Mutational analysis of an antibody Fv designed against a DUF192 protein

The target was a DUF192 domain-containing protein from Olsenella profusa: MSATVVRHVRTPTWSGDVRVLDTFSQRLRGLLGTNASTLPVLICRCSSIHTVGMGYPIDVAFVDGRGVVCGVHRGLMPGKVVSCHGARCVLERPSHSGIWVRESERLEF

The starting antibody Fv was: VH: EVQLVQSGAEVKKPGESLKISCKGSGYTFTDYYIGWVRQMPGKGLEWMGIINLGYSVTRYSPSFQGQVTISADKSISTAYLQWSSLKASDTAMYYCARESGNRPLFDFWGQGTLVTVSS VL: DIQMTQSPSSLSASVGDRVTITCRASQSIYTVLNWYQQKPGKAPKLLIYAASTLQSGVPSRFSGSGSGTDFTLTISSLQPEDFATYYCQQRYSEPLTFGQGTKVEVK

The two are predicted to dock like this:
Amino acid sequence: MSATVVRHVRTPTWSGDVRVLDTFSQRLRGLLGTNASTLPVLICRCSSIHTVGMGYPIDVAFVDGRGVVCGVHRGLMPGKVVSCHGARCVLERPSHSGIWVRESERLEF
Amino acid sequence: EVQLVQSGAEVKKPGESLKISCKGSGYTFTDYYIGWVRQMPGKGLEWMGIINLGYSVTRYSPSFQGQVTISADKSISTAYLQWSSLKASDTAMYYCARESGNRPLFDFWGQGTLVTVSS
Amino acid sequence: DIQMTQSPSSLSASVGDRVTITCRASQSIYTVLNWYQQKPGKAPKLLIYAASTLQSGVPSRFSGSGSGTDFTLTISSLQPEDFATYYCQQRYSEPLTFGQGTKVEVK
């Protein structure tokens, strides 16, 4: 596969490098098969995710077409399905106690 | 189990080149950033930059941009810090440290490489 | 660049003392602050991340607090192995910056 696209994302409360998942196989896989130290991901063209087969909980943020966080789930356990009407992409990371994005924040690249 | 082992101490003259190494073991090397931190004698810690070739990331502190080269060879799980022309002011302890892309912290550090540059 | 200012630069303390070290950021870093311990001749060691979360294996006598610009590291009852230099470090924005350090010495 071509080189991973990494972008630095900033909100008023959180910033970090993310892998942008844009191809079908990347979007399908998400964080599956990775360890809890892996880089956060931004899953393009996505409004629903599942955690079936995950080995650790994840923190999730749904982002709408304006780049605004419209749904947040922290510590989402394996074996769940969540969605957010109106979301255009999803930000995910392996869960930890550090700061995360909040609803109504705008992502900037 | 996680270890970062750095190359040995160096004594150099101004104008000479140098490349020091940091070898990671006990983890998947490309899953983590390696950061370089300088500590001048009797002084505090200074972040120099980070590298992760798995994600095609190399970034420098503005203070060190153009002064050093950070590189890596992922086939042997090794990061490098190098100078093309050393100055006396480069005399310092140099640490490598690993950082998860998900957690903004340095959880394991190498033992340090002392670089002495004198006439 | 975000400047991190530690206070005090050094302090003298006895075993059993409660020790408090402060760290101030030149702008808000929310809770994206780490604390490290460094003993002479040794590499730094992570103590606390995310301002208040103890790293695995770190004794519970260490605690951290704060958010925004003002942060505190507390050692509730100083032990002989705690004489060291302590650094705060922000990871909110590059370049990453450390405080100047606080040396905790034997009284």

The site spanned target strands and loops. The heavy chain met target Val6, Asp17, Arg19 and the segments around Ser37 and Pro94, while the light chain reached target Pro12, Thr13, Ser15 and Ile99. Numbering is sequential along each chain and follows no antibody scheme. All structures and binding effects were computed rather than measured.

Trial 1. Heavy-chain N102S shortened a CDR-H3 asparagine that lay against target Arg93 and Pro94, hydrogen-bonding to the Pro94 backbone and, through its own backbone, to His96. Computed binding fell sharply. No reliable pose emerged, perhaps because serine was too short to replace the amide.

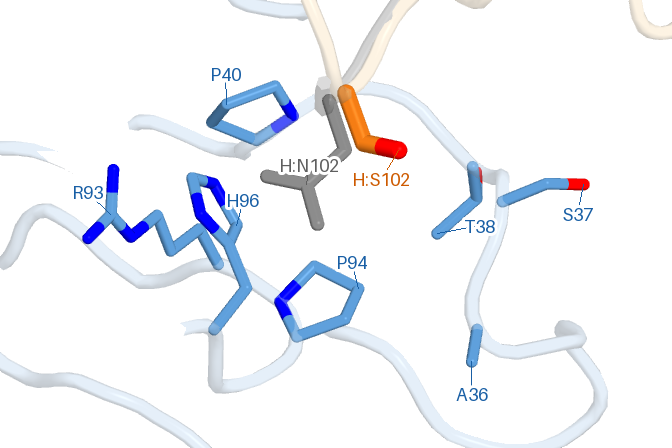
Heavy-chain N102S is shown near target Arg93, Pro94 and His96, with the old side chain gray, the new one orange and target residues blue. Here and below, any dashes link polar atoms that lie close in one sampled model; the text goes by what most predictions agree on, which may be fewer bonds.

Trial 2. Heavy-chain S100D and N102R were combined with light-chain Y49F. Besides Asn102, these replaced a CDR-H3 serine hydrogen-bonded to the target Ser37 backbone and a framework tyrosine that grazed target Ser97. Computed binding dropped steeply, and the complex could not be modelled confidently. Losing Asn102 was a plausible cause, though not an isolated one.

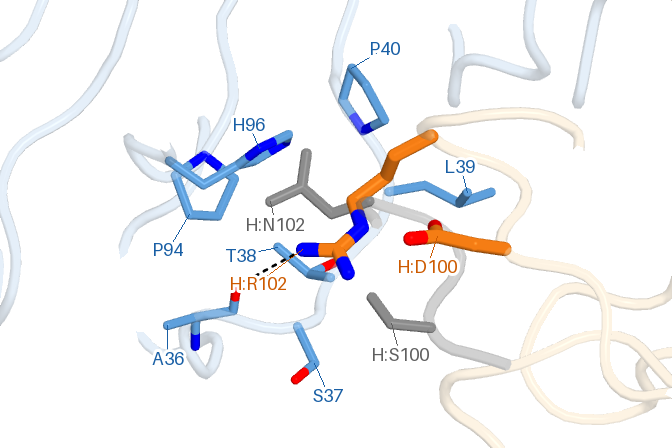
Heavy-chain S100D and N102R are shown with target Ser37, Pro94 and His96.

Trial 3. Light-chain T31A trimmed a CDR-L1 threonine that brushed target Ile99. Computed binding went down. Alanine kept the same marginal contact, leaving the loss unexplained.

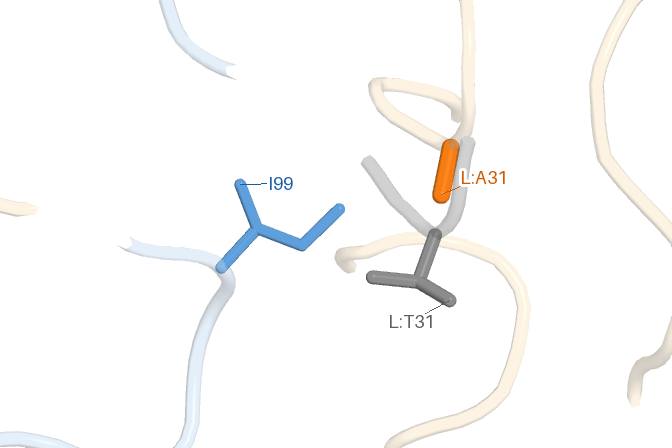
Light-chain T31A is shown beside target Ile99.

Trial 4. Light-chain E94Y replaced a CDR-L3 glutamate that had no lasting target contact. Computed binding went up, and the mutation was carried forward. Tyrosine rested against target His8 and Asp17 and hydrogen-bonded to the latter, probably helping both by adding surface and by removing a negative charge near that aspartate. In the heavy chain, Asp31 replaced Tyr32 and Ser100 in hydrogen bonding to target Ser37, while Tyr55 left target Val6 and bonded to Thr38 and the Leu39 backbone.

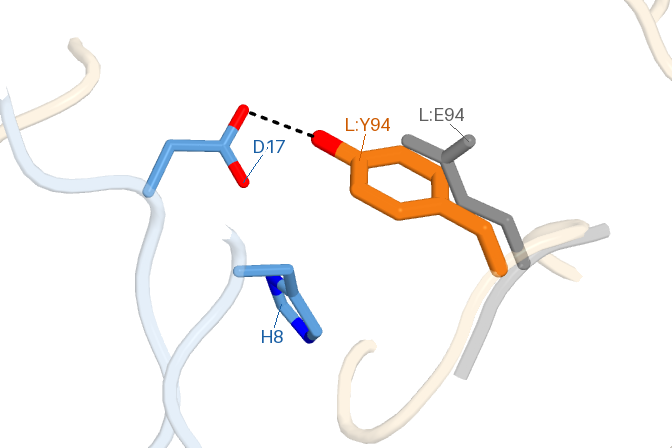
Light-chain E94Y is shown with target His8 and Asp17, the earlier binder superimposed on the new pose.

Trial 5. Light-chain Y30F removed the hydroxyl from a CDR-L1 ring lying on target Pro12. Computed binding was essentially unchanged, and Tyr30 stayed. Phenylalanine made the same contact, suggesting that the hydroxyl was dispensable.

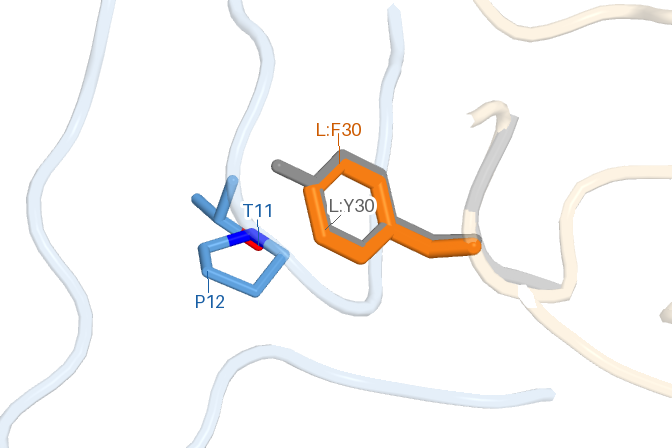
Light-chain Y30F is shown with target Thr11 and Pro12.

Trial 6. Heavy-chain T28Y and S56K accompanied light-chain R91S. Thr28 (CDR-H1) had grazed target Asn35, Ser56 (CDR-H2) had no stable partner, and the Arg91 backbone (CDR-L3) had hydrogen-bonded to target Ser15. Computed binding went far down. Ser91 kept that bond, and Tyr28 and Lys56 met target Asn35 and Ala3, respectively. However, heavy-chain Tyr33 lost target Leu39, and heavy-chain Asn102 lost its packing against target Pro94 and its bond to His96. These losses may have outweighed the gains, but no single mutation could be blamed.

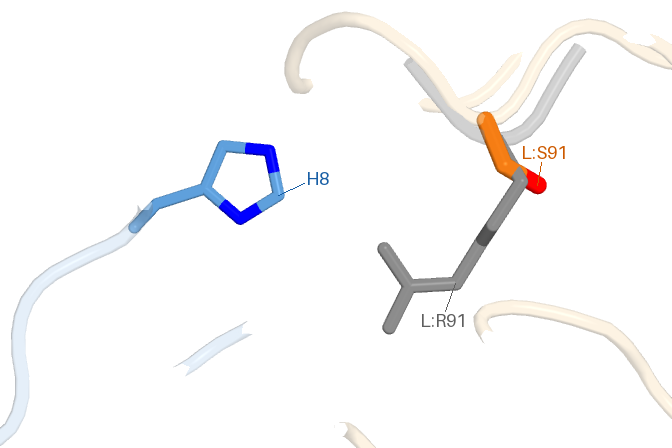
Light-chain R91S is shown near target His8.

Trial 7. Light-chain Y92R replaced a CDR-L3 tyrosine that lay against target Arg10 and Ser15 and hydrogen-bonded through its backbone to His8 and Ser15. Computed binding held steady, and the mutation was not kept. Arginine retained the His8 bond and Arg10 packing, lost Ser15, and bonded to the target Thr11 backbone, which perhaps offset repulsion from Arg10.

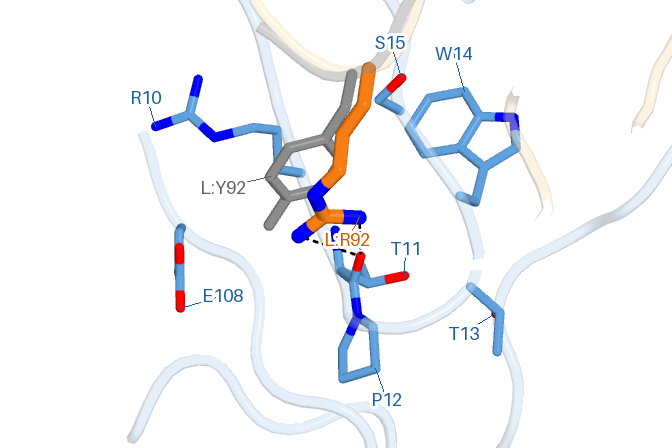
Light-chain Y92R is shown with target Arg10, Thr11 and Ser15.

Trial 8. Heavy-chain S100I altered a serine that now only skimmed target Ser37. Computed binding declined. Isoleucine found no stable contact, heavy-chain Asp31 lost its bond to target Ser37, and heavy-chain Asn102 shifted its packing from target Pro94 to Pro40. A branched hydrophobic group probably fitted poorly beside this polar loop.

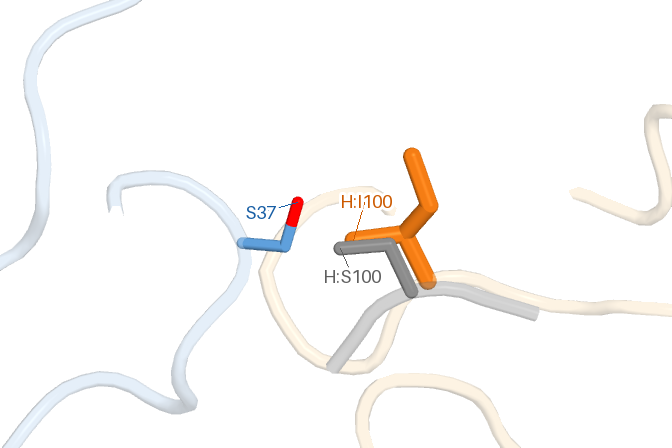
Heavy-chain S100I is shown beside target Ser37.

Trial 9. Light-chain Y92V exchanged the ring lying against target Arg10 and Ser15 for valine. A large fall in computed binding followed. The backbone hydrogen bonds survived, but the packing disappeared and the pose shifted, costing heavy-chain Asp31 its bond to target Ser37 and heavy-chain Tyr33 its packing against target Asp17. Valine apparently lacked the reach of tyrosine or arginine.

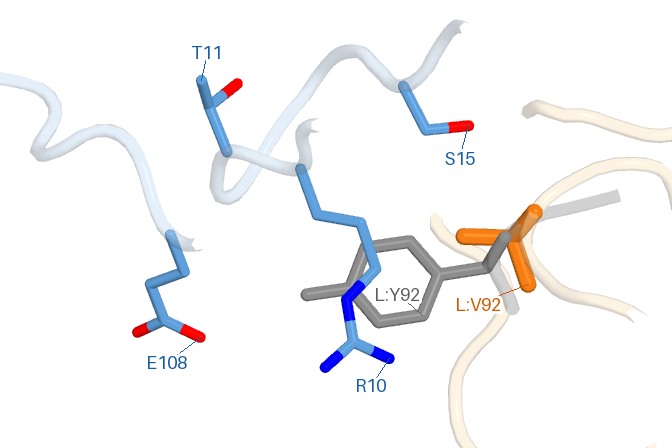
Light-chain Y92V is shown with target Arg10, Thr11 and Ser15.

Trial 10. Light-chain S93K lengthened a CDR-L3 residue at the fringe of target His8 and Arg10. Computed binding stayed level, and Ser93 remained. Lysine was equally peripheral, which may explain why its charge was tolerated.

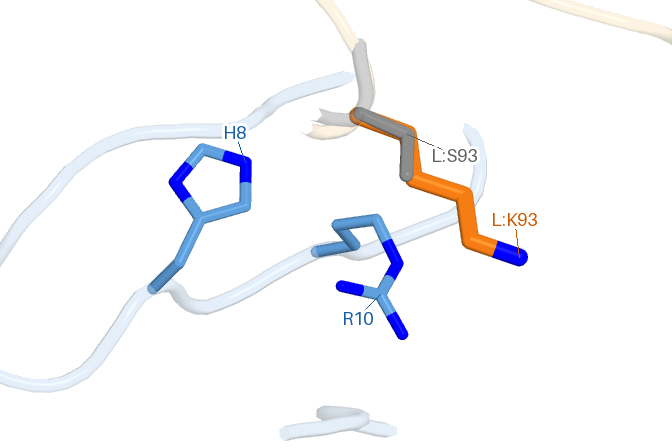
Light-chain S93K is shown with target His8 and Arg10.

Trial 11. Heavy-chain N102T changed the asparagine that engaged target Arg93, Pro94 and His96. Computed binding went down relative to the best design so far. Threonine lay against target Pro40 and Pro94 and kept the His96 bond, but lost Arg93 and the bond to the Pro94 backbone. The amide's length and geometry therefore seemed to matter.

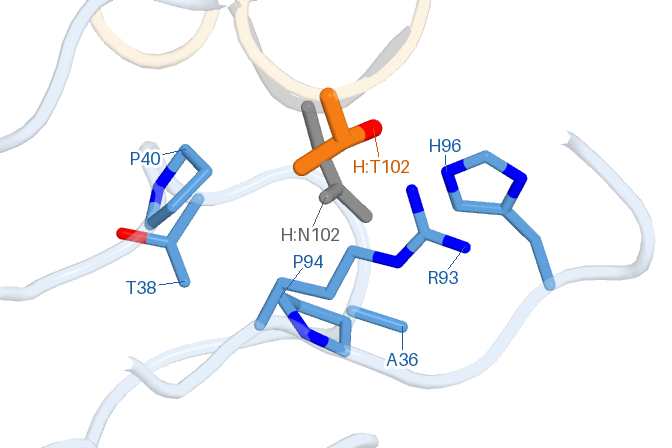
Heavy-chain N102T is shown with target Pro40, Arg93, Pro94 and His96.

Trial 12. Heavy-chain Y55S was joined by light-chain Y49R and Y92E. Tyr55, in CDR-H2, had covered target Arg19 and Leu39 and bonded to Thr38 and the Leu39 backbone. Tyr49 had brushed target Ser97, and Tyr92 had engaged target His8, Arg10 and Ser15. Computed binding plunged, and no dependable pose was found. Removing two well-packed rings was a likely cause, although the mutations were not tested separately.

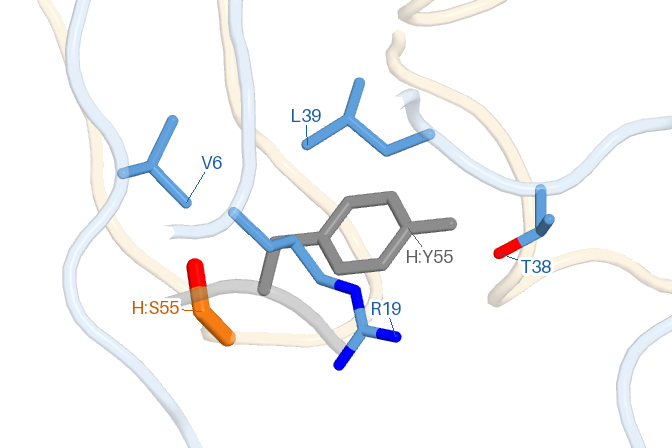
Heavy-chain Y55S is shown on the earlier design's pose, with target Arg19, Thr38 and Leu39.

Trial 13. Heavy-chain S100E came with light-chain Y30A and V32E. Ser100 had grazed target Ser37, Tyr30 had rested on target Pro12, and Val32, in CDR-L1, had skimmed target Thr13, Trp14 and Ser15. Computed binding rose, and all three mutations entered the best design so far. Glu100 lay against target Ser37, Ala30 met target Thr13, and Glu32 hydrogen-bonded to the target Ser15 backbone. Heavy-chain Tyr32 took over from Asp31 in bonding to target Ser37. In the light chain, Tyr92 gained a bond to the target Thr11 backbone, Arg91 lost its bond to target Ser15, and Tyr94 lost its packing against target Asp17. The long glutamates may have reached polar partners more readily, but credit belonged to the combination.

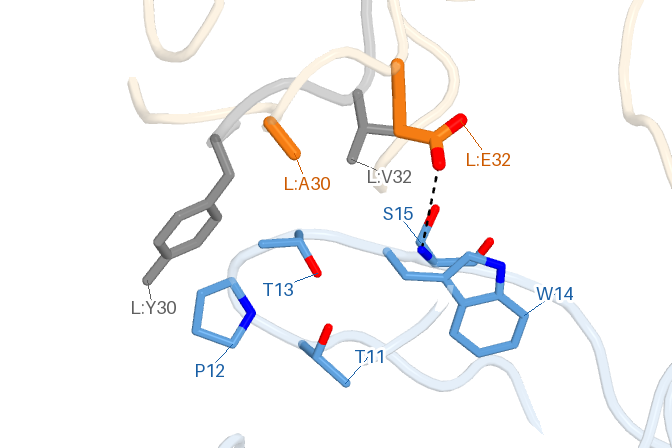
Light-chain Y30A and V32E are shown with target Pro12, Thr13 and Ser15.

Trial 14. Heavy-chain D31S was made with light-chain Y92F and Y94S. Asp31, in CDR-H1, had hydrogen-bonded to target Asn35, Tyr92 had engaged target His8, Arg10, Thr11 and Ser15, and Tyr94 had rested on target His8. Computed binding fell heavily. Ser31 only brushed target Asn35 and Ser37, Phe92 kept just its backbone bond to target Ser15, and Ser94 had no lasting contact. Light-chain Glu32 also lost its bond to target Ser15. The damage was plausibly cumulative.

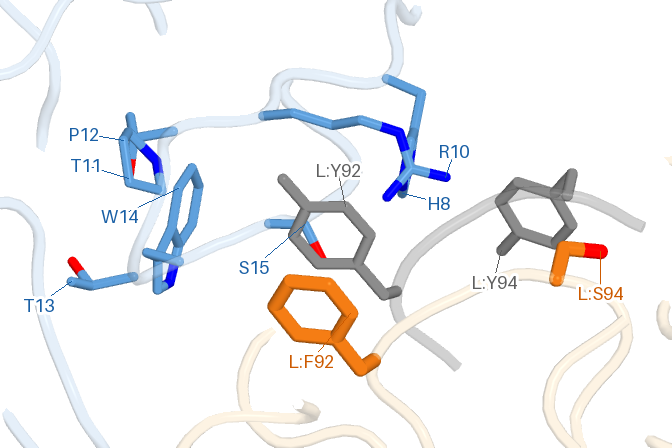
Light-chain Y92F and Y94S are shown with target His8, Arg10, Thr11 and Ser15.

Trial 15. Heavy-chain L105A shortened a CDR-H3 leucine with no persistent target contact. Computed binding went up, and the mutation was retained. Alanine likewise had no target partner, but light-chain Tyr94 regained its packing against target Asp17. The effect was probably indirect, with less bulk letting neighbouring loops settle.

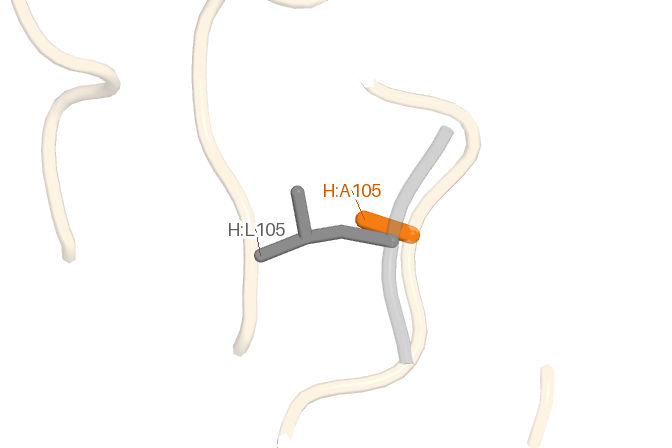
Heavy-chain L105A is shown with no target residue near enough to draw.

Trial 16. Heavy-chain S56F placed a ring where serine grazed target Thr4. Computed binding scarcely moved, and Ser56 was kept. Phenylalanine also only grazed Thr4, apparently adding little, while heavy-chain Tyr33 lost contact with target Leu39.

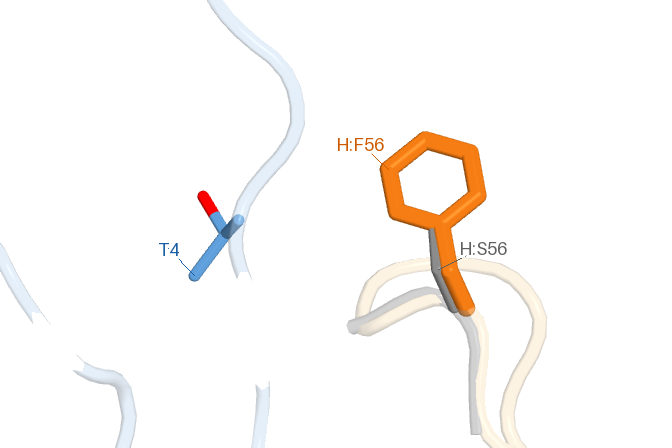
Heavy-chain S56F is shown beside target Thr4.

The best design overall came from trial 15 and carried heavy-chain S100E and L105A with light-chain Y30A, V32E and E94Y. Its computed binding stood far above that of the starting design, and its interface was predicted with confidence.

Its sequence was: VH: EVQLVQSGAEVKKPGESLKISCKGSGYTFTDYYIGWVRQMPGKGLEWMGIINLGYSVTRYSPSFQGQVTISADKSISTAYLQWSSLKASDTAMYYCAREEGNRPAFDFWGQGTLVTVSS VL: DIQMTQSPSSLSASVGDRVTITCRASQSIATELNWYQQKPGKAPKLLIYAASTLQSGVPSRFSGSGSGTDFTLTISSLQPEDFATYYCQQRYSYPLTFGQGTKVEVK

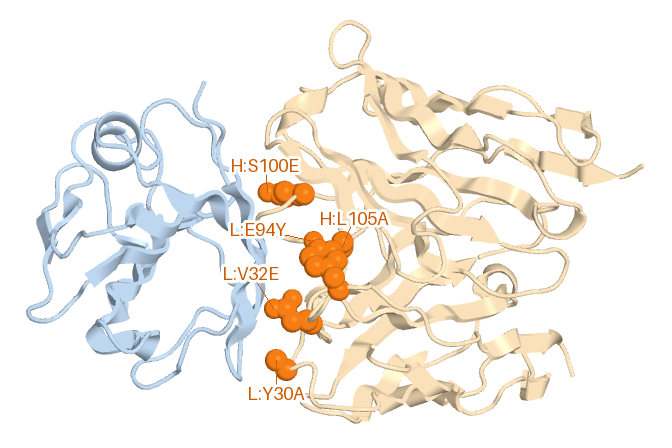
The final complex is shown with the target pale blue, the binder pale orange and the mutated side chains as orange spheres.

The predictions favored asparagine at heavy-chain 102, bonded to the target Pro94 backbone, and tyrosine at light-chain 94, against target His8 and Asp17. Light-chain 92 needed a side chain able to lie along target Arg10, as tyrosine and arginine did. Glutamates at heavy-chain 100 and light-chain 32 were favored as a set with light-chain Ala30, and alanine was preferred to leucine at heavy-chain 105. The modelled interface also drew on heavy-chain residues never mutated alone: Tyr33 and the salt-bridging Arg59 at target Asp17, Tyr55 at target Arg19, Thr38 and Leu39, and Asp31 at target Asn35. The predictions argued against replacing heavy-chain Asn102, placing isoleucine at heavy-chain 100, using valine at light-chain 92 or alanine at light-chain 31, and removing several contacting tyrosines together.